The binder covered a largely helical surface of its target, a transcriptional regulator from Sutterellaceae, where two adjacent phenylalanines and several other nonpolar side chains lay among charged ones.

Target sequence: MKNLSFLAVCNFFGSQRKTAEILNCSPAFVGHVVHGRRPIPVRWAPIIERASCGKFKCEELIPNFPWGVVRTAKVDS

Starting nanobody (VHH): QVQLVESGGGSVQAGGSLRLSCAASGSTRHILQTGWYRQAPGKQRELVAAIYINGSTDYADFVKGRFTISRDNAKNTVYLQMNSLKPEDTAVYYCKAHLLILSGGIRFYDYWGQGTQVTVSS

The predicted pose of the binder on its target:
Amino acid sequence: MKNLSFLAVCNFFGSQRKTAEILNCSPAFVGHVVHGRRPIPVRWAPIIERASCGKFKCEELIPNFPWGVVRTAKVDS
Amino acid sequence: QVQLVESGGGSVQAGGSLRLSCAASGSTRHILQTGWYRQAPGKQRELVAAIYINGSTDYADFVKGRFTISRDNAKNTVYLQMNSLKPEDTAVYYCKAHLLILSGGIRFYDYWGQGTQVTVSS
């Protein structure tokens, strides 16, 4: 089953190959994520959000991750 | 490193047109978005229009229908065609590029041009 959210990301960046360039990974790995063979890596979500200038949000890409905790975390630990 | 140079500003009468240009030079391969922003005296800088890597566009509500953003990839230049100008469009217009840099990991930078004055007389 295709990951429709991630397919939309690839279309926004222009292609799966271009998406792989932006994410600094292989085009084959991008293909696996598009086709649902691999989940979207958590580390990709902030990269995609920032690369898309907010068009795709982490919560949209990986809804079951606690992004609320990440977004409100203080950096002054 | 990217440098952005705006041109095409000037003075026009209300109802007139101007075309702004934003020429990019340097390492332009990974420009993800180019946007036009404006700042009137005493106001915050605000987005006017943006064009994304796939060619899709966004416009602020106040300028939809009057302004058109476009891109010429061969010239590394983004344009803002401004029609039906109003005195309230008077501002300094800035070009911004949002870039991806892959050296030493994935890093993002925003580069700004110097700005170009647009003045619309009634």

All structures and outcomes here were computed rather than measured, so each verdict on binding is a prediction.

In the starting model, all three binding loops of the nanobody reached the target. CDR1 met target Glu21, Ala51 and Cys53. CDR2 covered target Phe12 and Phe13, and its Asp58 formed a salt bridge with target Lys55. CDR3 stretched from target Ile22 and its neighbors to the helix bearing Ile47 and Arg50.

## Design 1: Q33R

Q33R, in CDR1, was predicted to boost binding over the starting nanobody. Binder Gln33 had rested against target Cys53, and Arg33 did the same. Arginine offers a longer chain and a positive charge, but no new partner appeared to explain the gain. This design became the current lead.

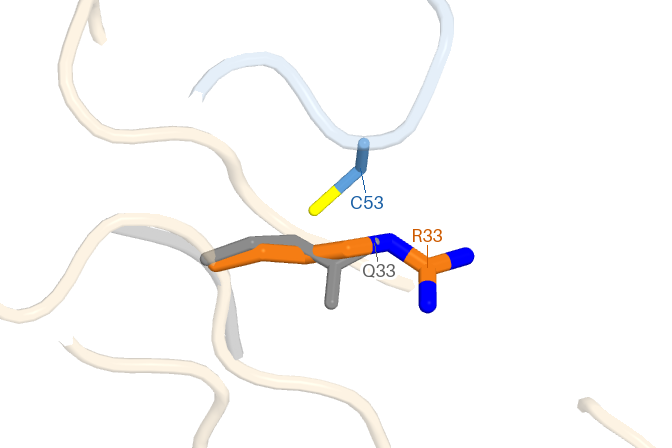
Q33R beside target Cys53, with the old side chain gray, the new one orange and the target in blue. Here and below, any dashes link polar atoms that lie close in one sampled model; the text counts only contacts that most of the models share.

## Design 2: F108W

The CDR3 swap F108W was computed to be strongly unfavorable and was dropped. Binder Phe108 had lain against target Ile47, Arg50 and Ala51, and tryptophan reached the same residues. Its larger ring system may have fitted this helix less well, though the contacts alone did not show why.

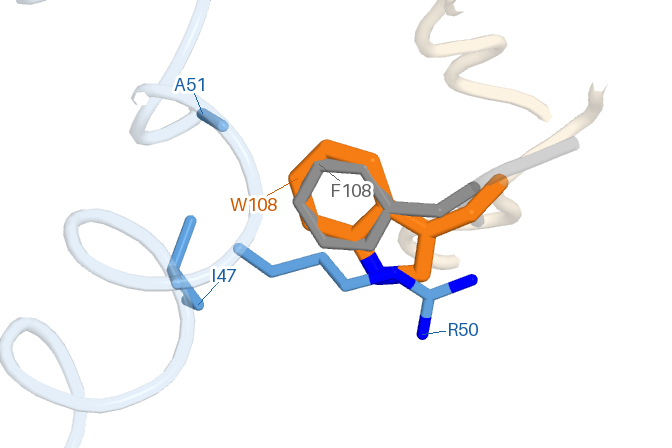
F108W with target Ile47, Arg50 and Ala51.

## Design 3: H98F

H98F, also in CDR3, was computed to be favorable. Binder His98 had hydrogen-bonded to the backbone of target Arg50 and touched Cys53. Phe98 gave up the hydrogen bond and leaned on both residues, while binder Phe108 lost target Ile47. A nonpolar ring plausibly suited the cysteine and the hydrocarbon part of the arginine well enough to outweigh those losses. The current lead now carried Q33R/H98F.

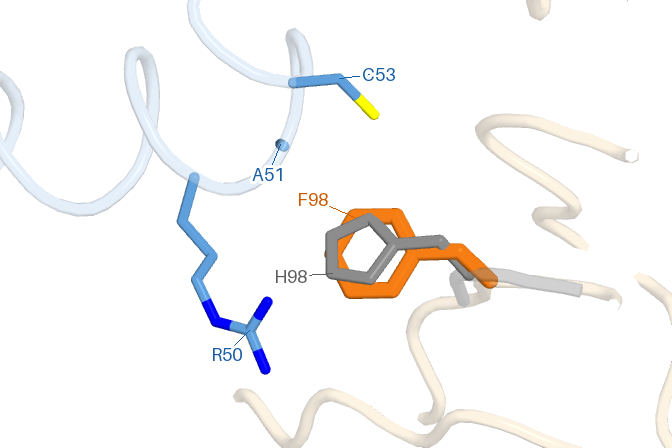
H98F with target Arg50, Ala51 and Cys53.

## Design 4: N54F/F98L

Together, N54F/F98L were predicted to be severely damaging. In the current lead, Asn54 of CDR2 met target Phe12, and binder Phe98 covered target Arg50 and Cys53. The variant could not be placed reliably on the target, so its contacts were unknown and this design could not apportion the blame. Neither swap was kept.

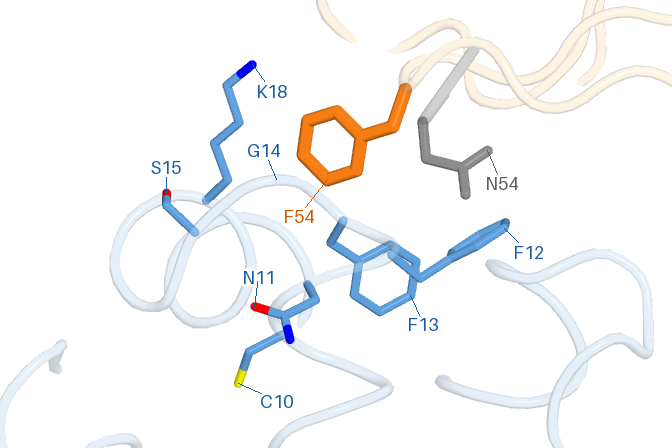
N54F laid onto the earlier pose, near target Asn11, Phe12, Phe13 and Lys18.

## Design 5: N54G

N54G was predicted to diminish binding sharply. Glycine removed the binder side chain that had touched target Phe12, and no dependable complex emerged. Lost contact or a more flexible CDR2 could have been responsible.

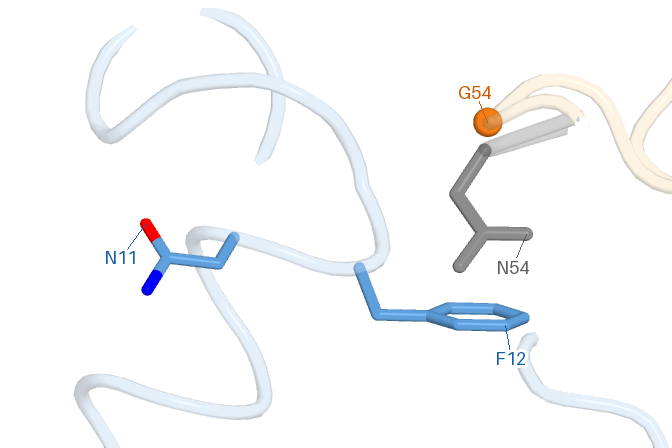
N54G superimposed on the earlier pose, beside target Asn11 and Phe12.

## Design 6: N54S

N54S was computed to be highly unfavorable. Serine kept a polar group where binder Asn54 had met target Phe12, yet the binder's placement again became uncertain. Polarity alone seemed insufficient, suggesting that the reach or shape of the amide mattered.

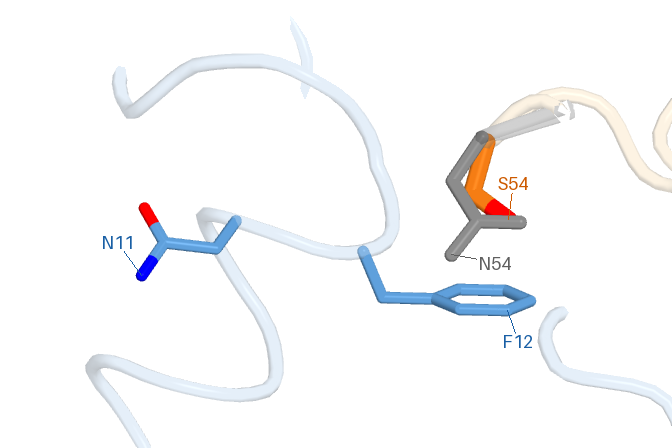
N54S overlaid on the earlier pose, with target Asn11 and Phe12.

## Design 7: L32Y

In CDR1, L32Y was predicted to be very damaging. Binder Leu32 had sat against the small side chain of target Ala51, whereas the tyrosine variant gave no trustworthy arrangement. A long, rigid ring with a polar tip may have been hard to accommodate there. The leucine stayed.

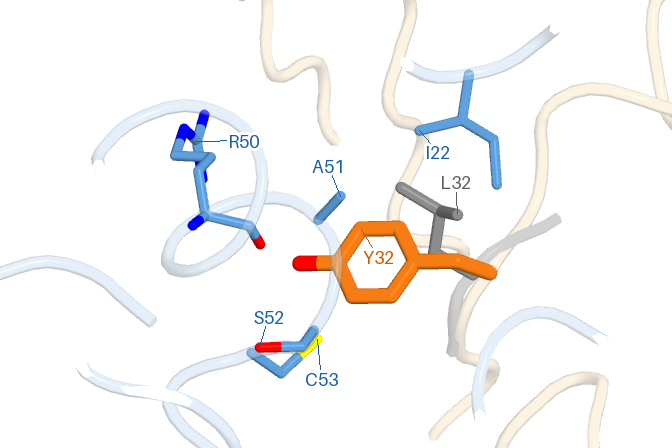
L32Y laid onto the earlier pose, near target Ile22, Arg50, Ala51 and Cys53.

## Design 8: Y109P

Y109P, in CDR3, was predicted to diminish binding and was set aside. Neither residue at this position held a persistent contact with the target, but binder Ile106 lost target Leu23 and Asn24. Proline restricts the backbone and lacks an amide hydrogen, so it may have acted indirectly by reshaping the loop.

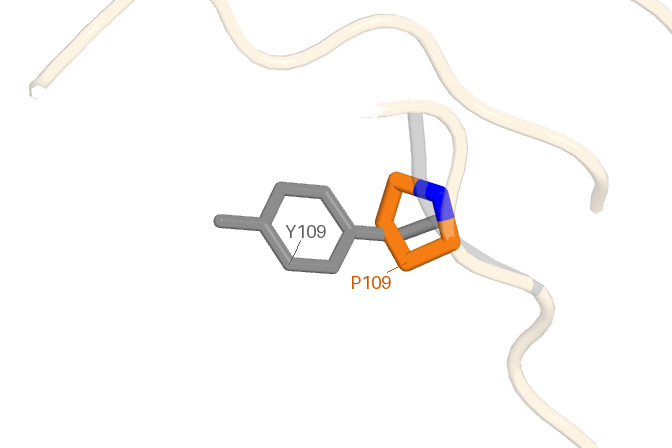
Y109P, with no target residue near enough to be drawn.

## Design 9: N54L

N54L was computed to be strongly unfavorable. Leucine is close to asparagine in size and might seem a natural partner for target Phe12, but the binder had no reliable placement. With smaller, polar and hydrophobic replacements all faring badly, binder Asn54 probably supplied something particular, such as hydrogen bonding or a backbone turn that organized CDR2. It remained in the current lead.

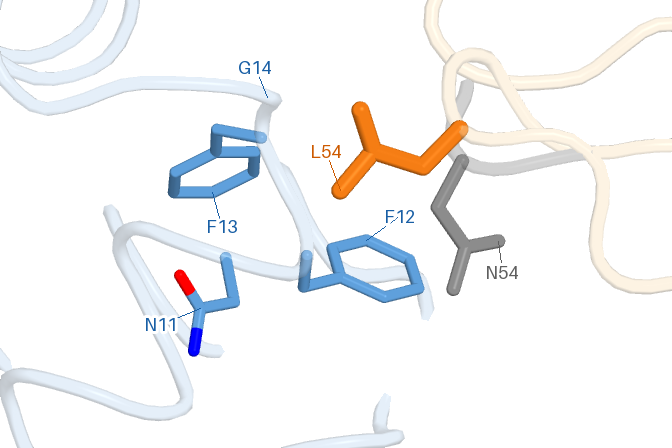
N54L superimposed on the earlier pose, with target Asn11, Phe12, Phe13 and Gly14.

## Design 10: I53F

The CDR2 swap I53F was predicted to diminish binding greatly. In the current lead, Ile53 nestled against target Phe12 and Phe13, whereas Phe53 left both for target Lys18. Elsewhere, binder Leu32 gained target Ile22, binder Phe98 gained target Ala51, and binder Asn54 hydrogen-bonded to the backbone of target Phe12, while binder His30 lost target Glu21. The additions apparently could not make up for leaving the aromatic pair, and the swap was discarded.

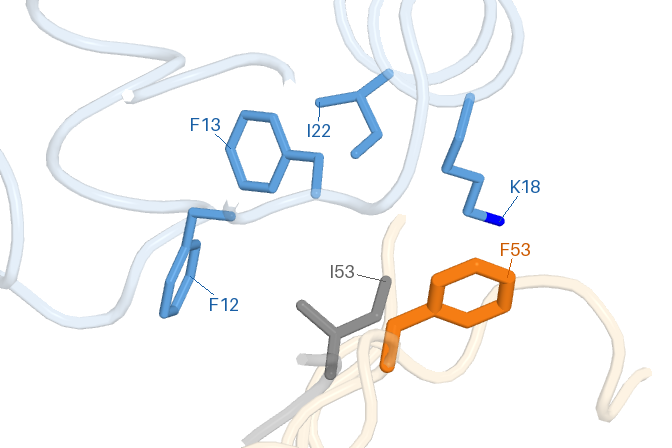
I53F with target Phe12, Phe13, Lys18 and Ile22.

## Design 11: L32P

L32P was predicted to be severely damaging. It replaced the binder leucine resting on target Ala51, and the resulting complex was too uncertain to interpret. Proline may have distorted CDR1. Taken with the tyrosine result, this suggested that the site preferred leucine's size and flexible aliphatic shape.

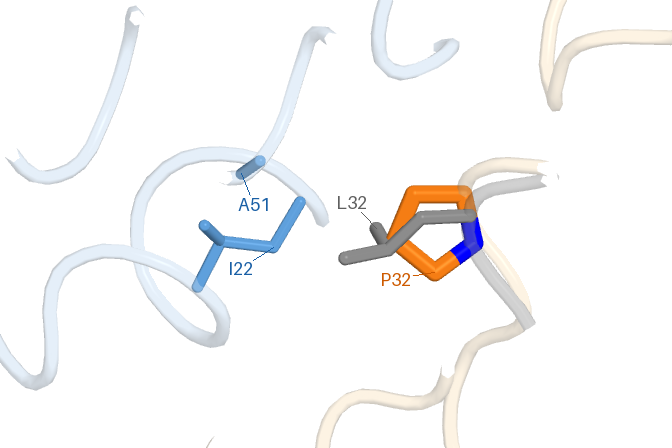
L32P near target Ile22 and Ala51.

## Design 12: I53T

I53T was computed to be highly unfavorable. Like phenylalanine, binder Thr53 traded target Phe12 and Phe13 for Lys18. Binder Leu32 again reached target Ile22, and binder Asn54 bonded to the target Phe12 backbone. Binder His30 lost target Glu21, and binder Ile106 lost target Leu23 and Asn24. Threonine keeps isoleucine's branching but is smaller and polar, so both swaps pointed to a need for a closely fitting hydrocarbon side chain. Ile53 was retained.

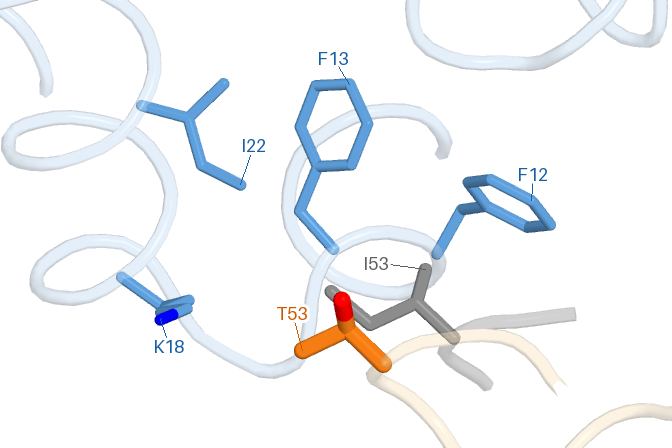
I53T among target Phe12, Phe13, Lys18 and Ile22.

## Design 13: D110N

D110N, in CDR3, was predicted to be tolerated, with essentially no change. Neither binder Asp110 nor Asn110 engaged the target consistently, which suggested that this negative charge mattered little to the interface. The current lead kept its aspartate.

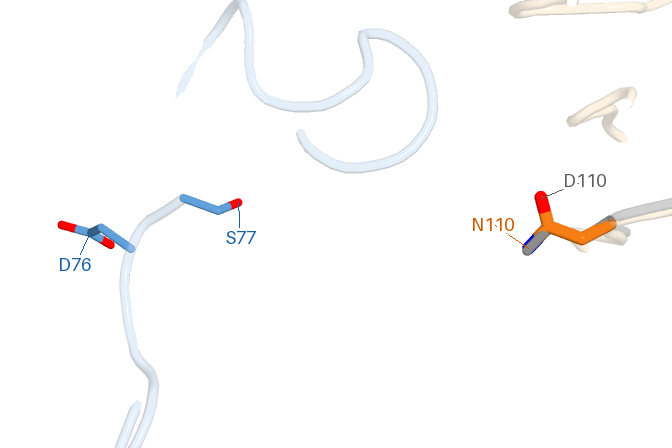
D110N with target Asp76 and Ser77.

## Design 14: L100F/L102R

The CDR3 pair L100F/L102R was predicted to be advantageous. Binder Leu100 had touched target Ile22, and the broader Phe100 spanned both Glu21 and Ile22. Binder Arg102 preserved the leucine's contact with target Asn24 and added a hydrogen bond to the backbone of target Ile22. Carbonyls near the end of a helix are often available to a long donor such as arginine.

Binder Leu32 also gained target Phe13, and binder Phe98 gained target Ala51. Binder Ile106 exchanged target Leu23 and Asn24 for Ile22, and binder His30 lost target Glu21. Fuller coverage of target Ile22 may have produced the gain, but neither swap was tested alone. Both joined the current lead.

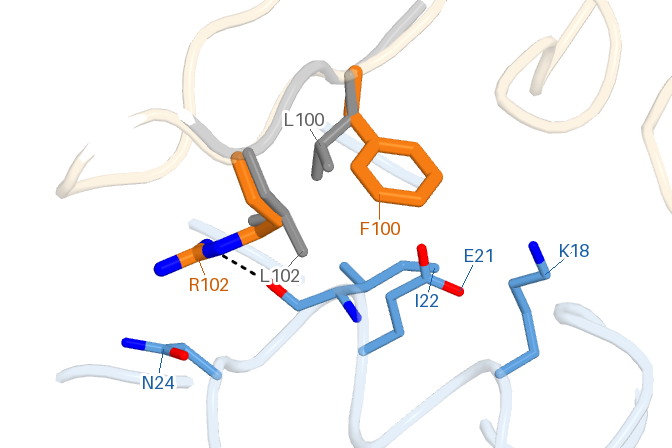
L100F/L102R with target Lys18, Glu21, Ile22 and Asn24.

## Design 15: F98L

On its own, F98L was computed to be unfavorable against the current lead. Binder Phe98 had spanned target Arg50, Ala51 and Cys53, while Leu98 reached only Arg50. Since phenylalanine had also outperformed histidine, the position seemed to reward a side chain both broad and nonpolar. Phe98 stayed.

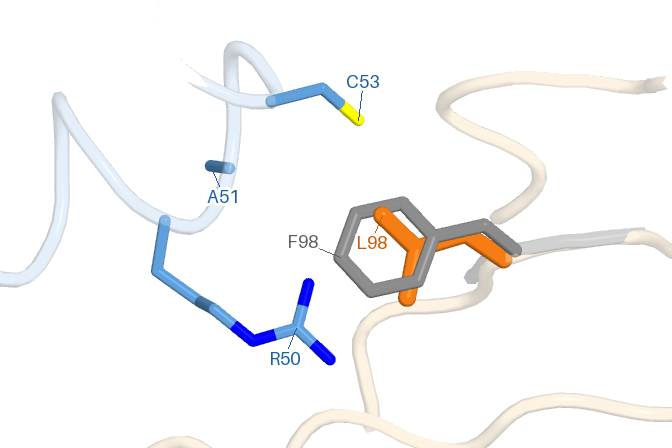
F98L beside target Arg50, Ala51 and Cys53.

## Design 16: I106S/F108W

I106S/F108W, in CDR3, was predicted to diminish binding and was not adopted. Binder Ile106 had bridged target Ile22 and Ile47, but Ser106 made no lasting contact. Binder Trp108 kept target Arg50 and Ala51 and added Ile47, while binder Phe100 lost target Glu21. Uncovering the two target isoleucines was a plausible cost, but F108W had fared poorly in an earlier background, so either swap could have contributed.

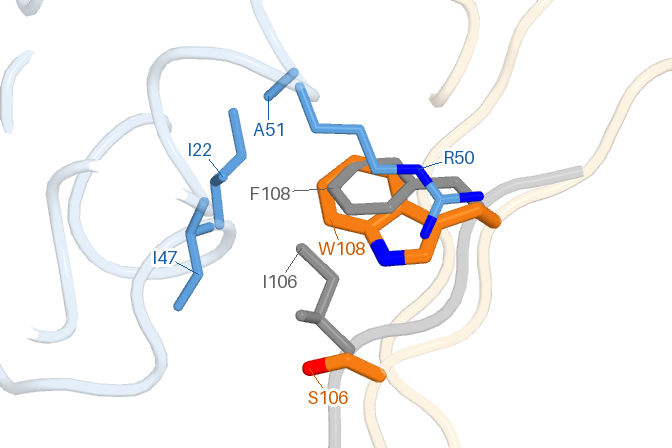
I106S/F108W with target Ile22, Ile47, Arg50 and Ala51.

## The final design

The best design overall was design 14, carrying Q33R/H98F/L100F/L102R. It had a confidently modelled interface and was computed to be far more favorable than the start.

Final sequence: QVQLVESGGGSVQAGGSLRLSCAASGSTRHILRTGWYRQAPGKQRELVAAIYINGSTDYADFVKGRFTISRDNAKNTVYLQMNSLKPEDTAVYYCKAFLFIRSGGIRFYDYWGQGTQVTVSS

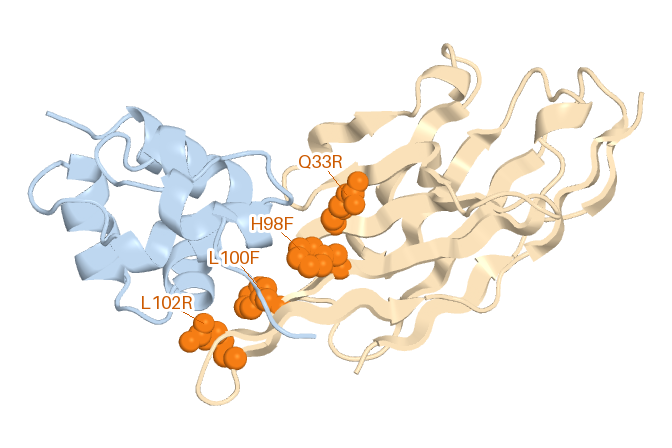
The whole final complex, with the target pale blue, the binder pale orange and the side chains changed from the start as orange spheres.

## What this target wanted

In CDR3, the predictions favored broad nonpolar coverage: binder Phe98 over target Arg50, Ala51 and Cys53, binder Phe108 alongside it, and binder Ile106 against target Ile22 and Ile47. Binder Phe100 and Arg102 were favored as a pair, offering a ring and a hydrogen-bond donor to target Ile22.

In the other loops, they favored aliphatic Leu32 against target Phe13 and Ala51, Ile53 against target Phe12 and Phe13, and the amide of Asn54 beside target Phe12. Arginine was preferred to glutamine at binder position 33, for unclear reasons. Binder Tyr52, on target Phe12, Cys53 and Lys55, and the salt bridge from binder Asp58 were present in the first and final models but were never varied.

The predictions argued most strongly against the replacements tried at binder positions 32, 53 and 54, and against tryptophan at 108. Leucine at 98 and proline at 109 were also disfavored. Added bulk or hydrophobicity was no general remedy, as the modelled surface appeared to require a particular shape at each site.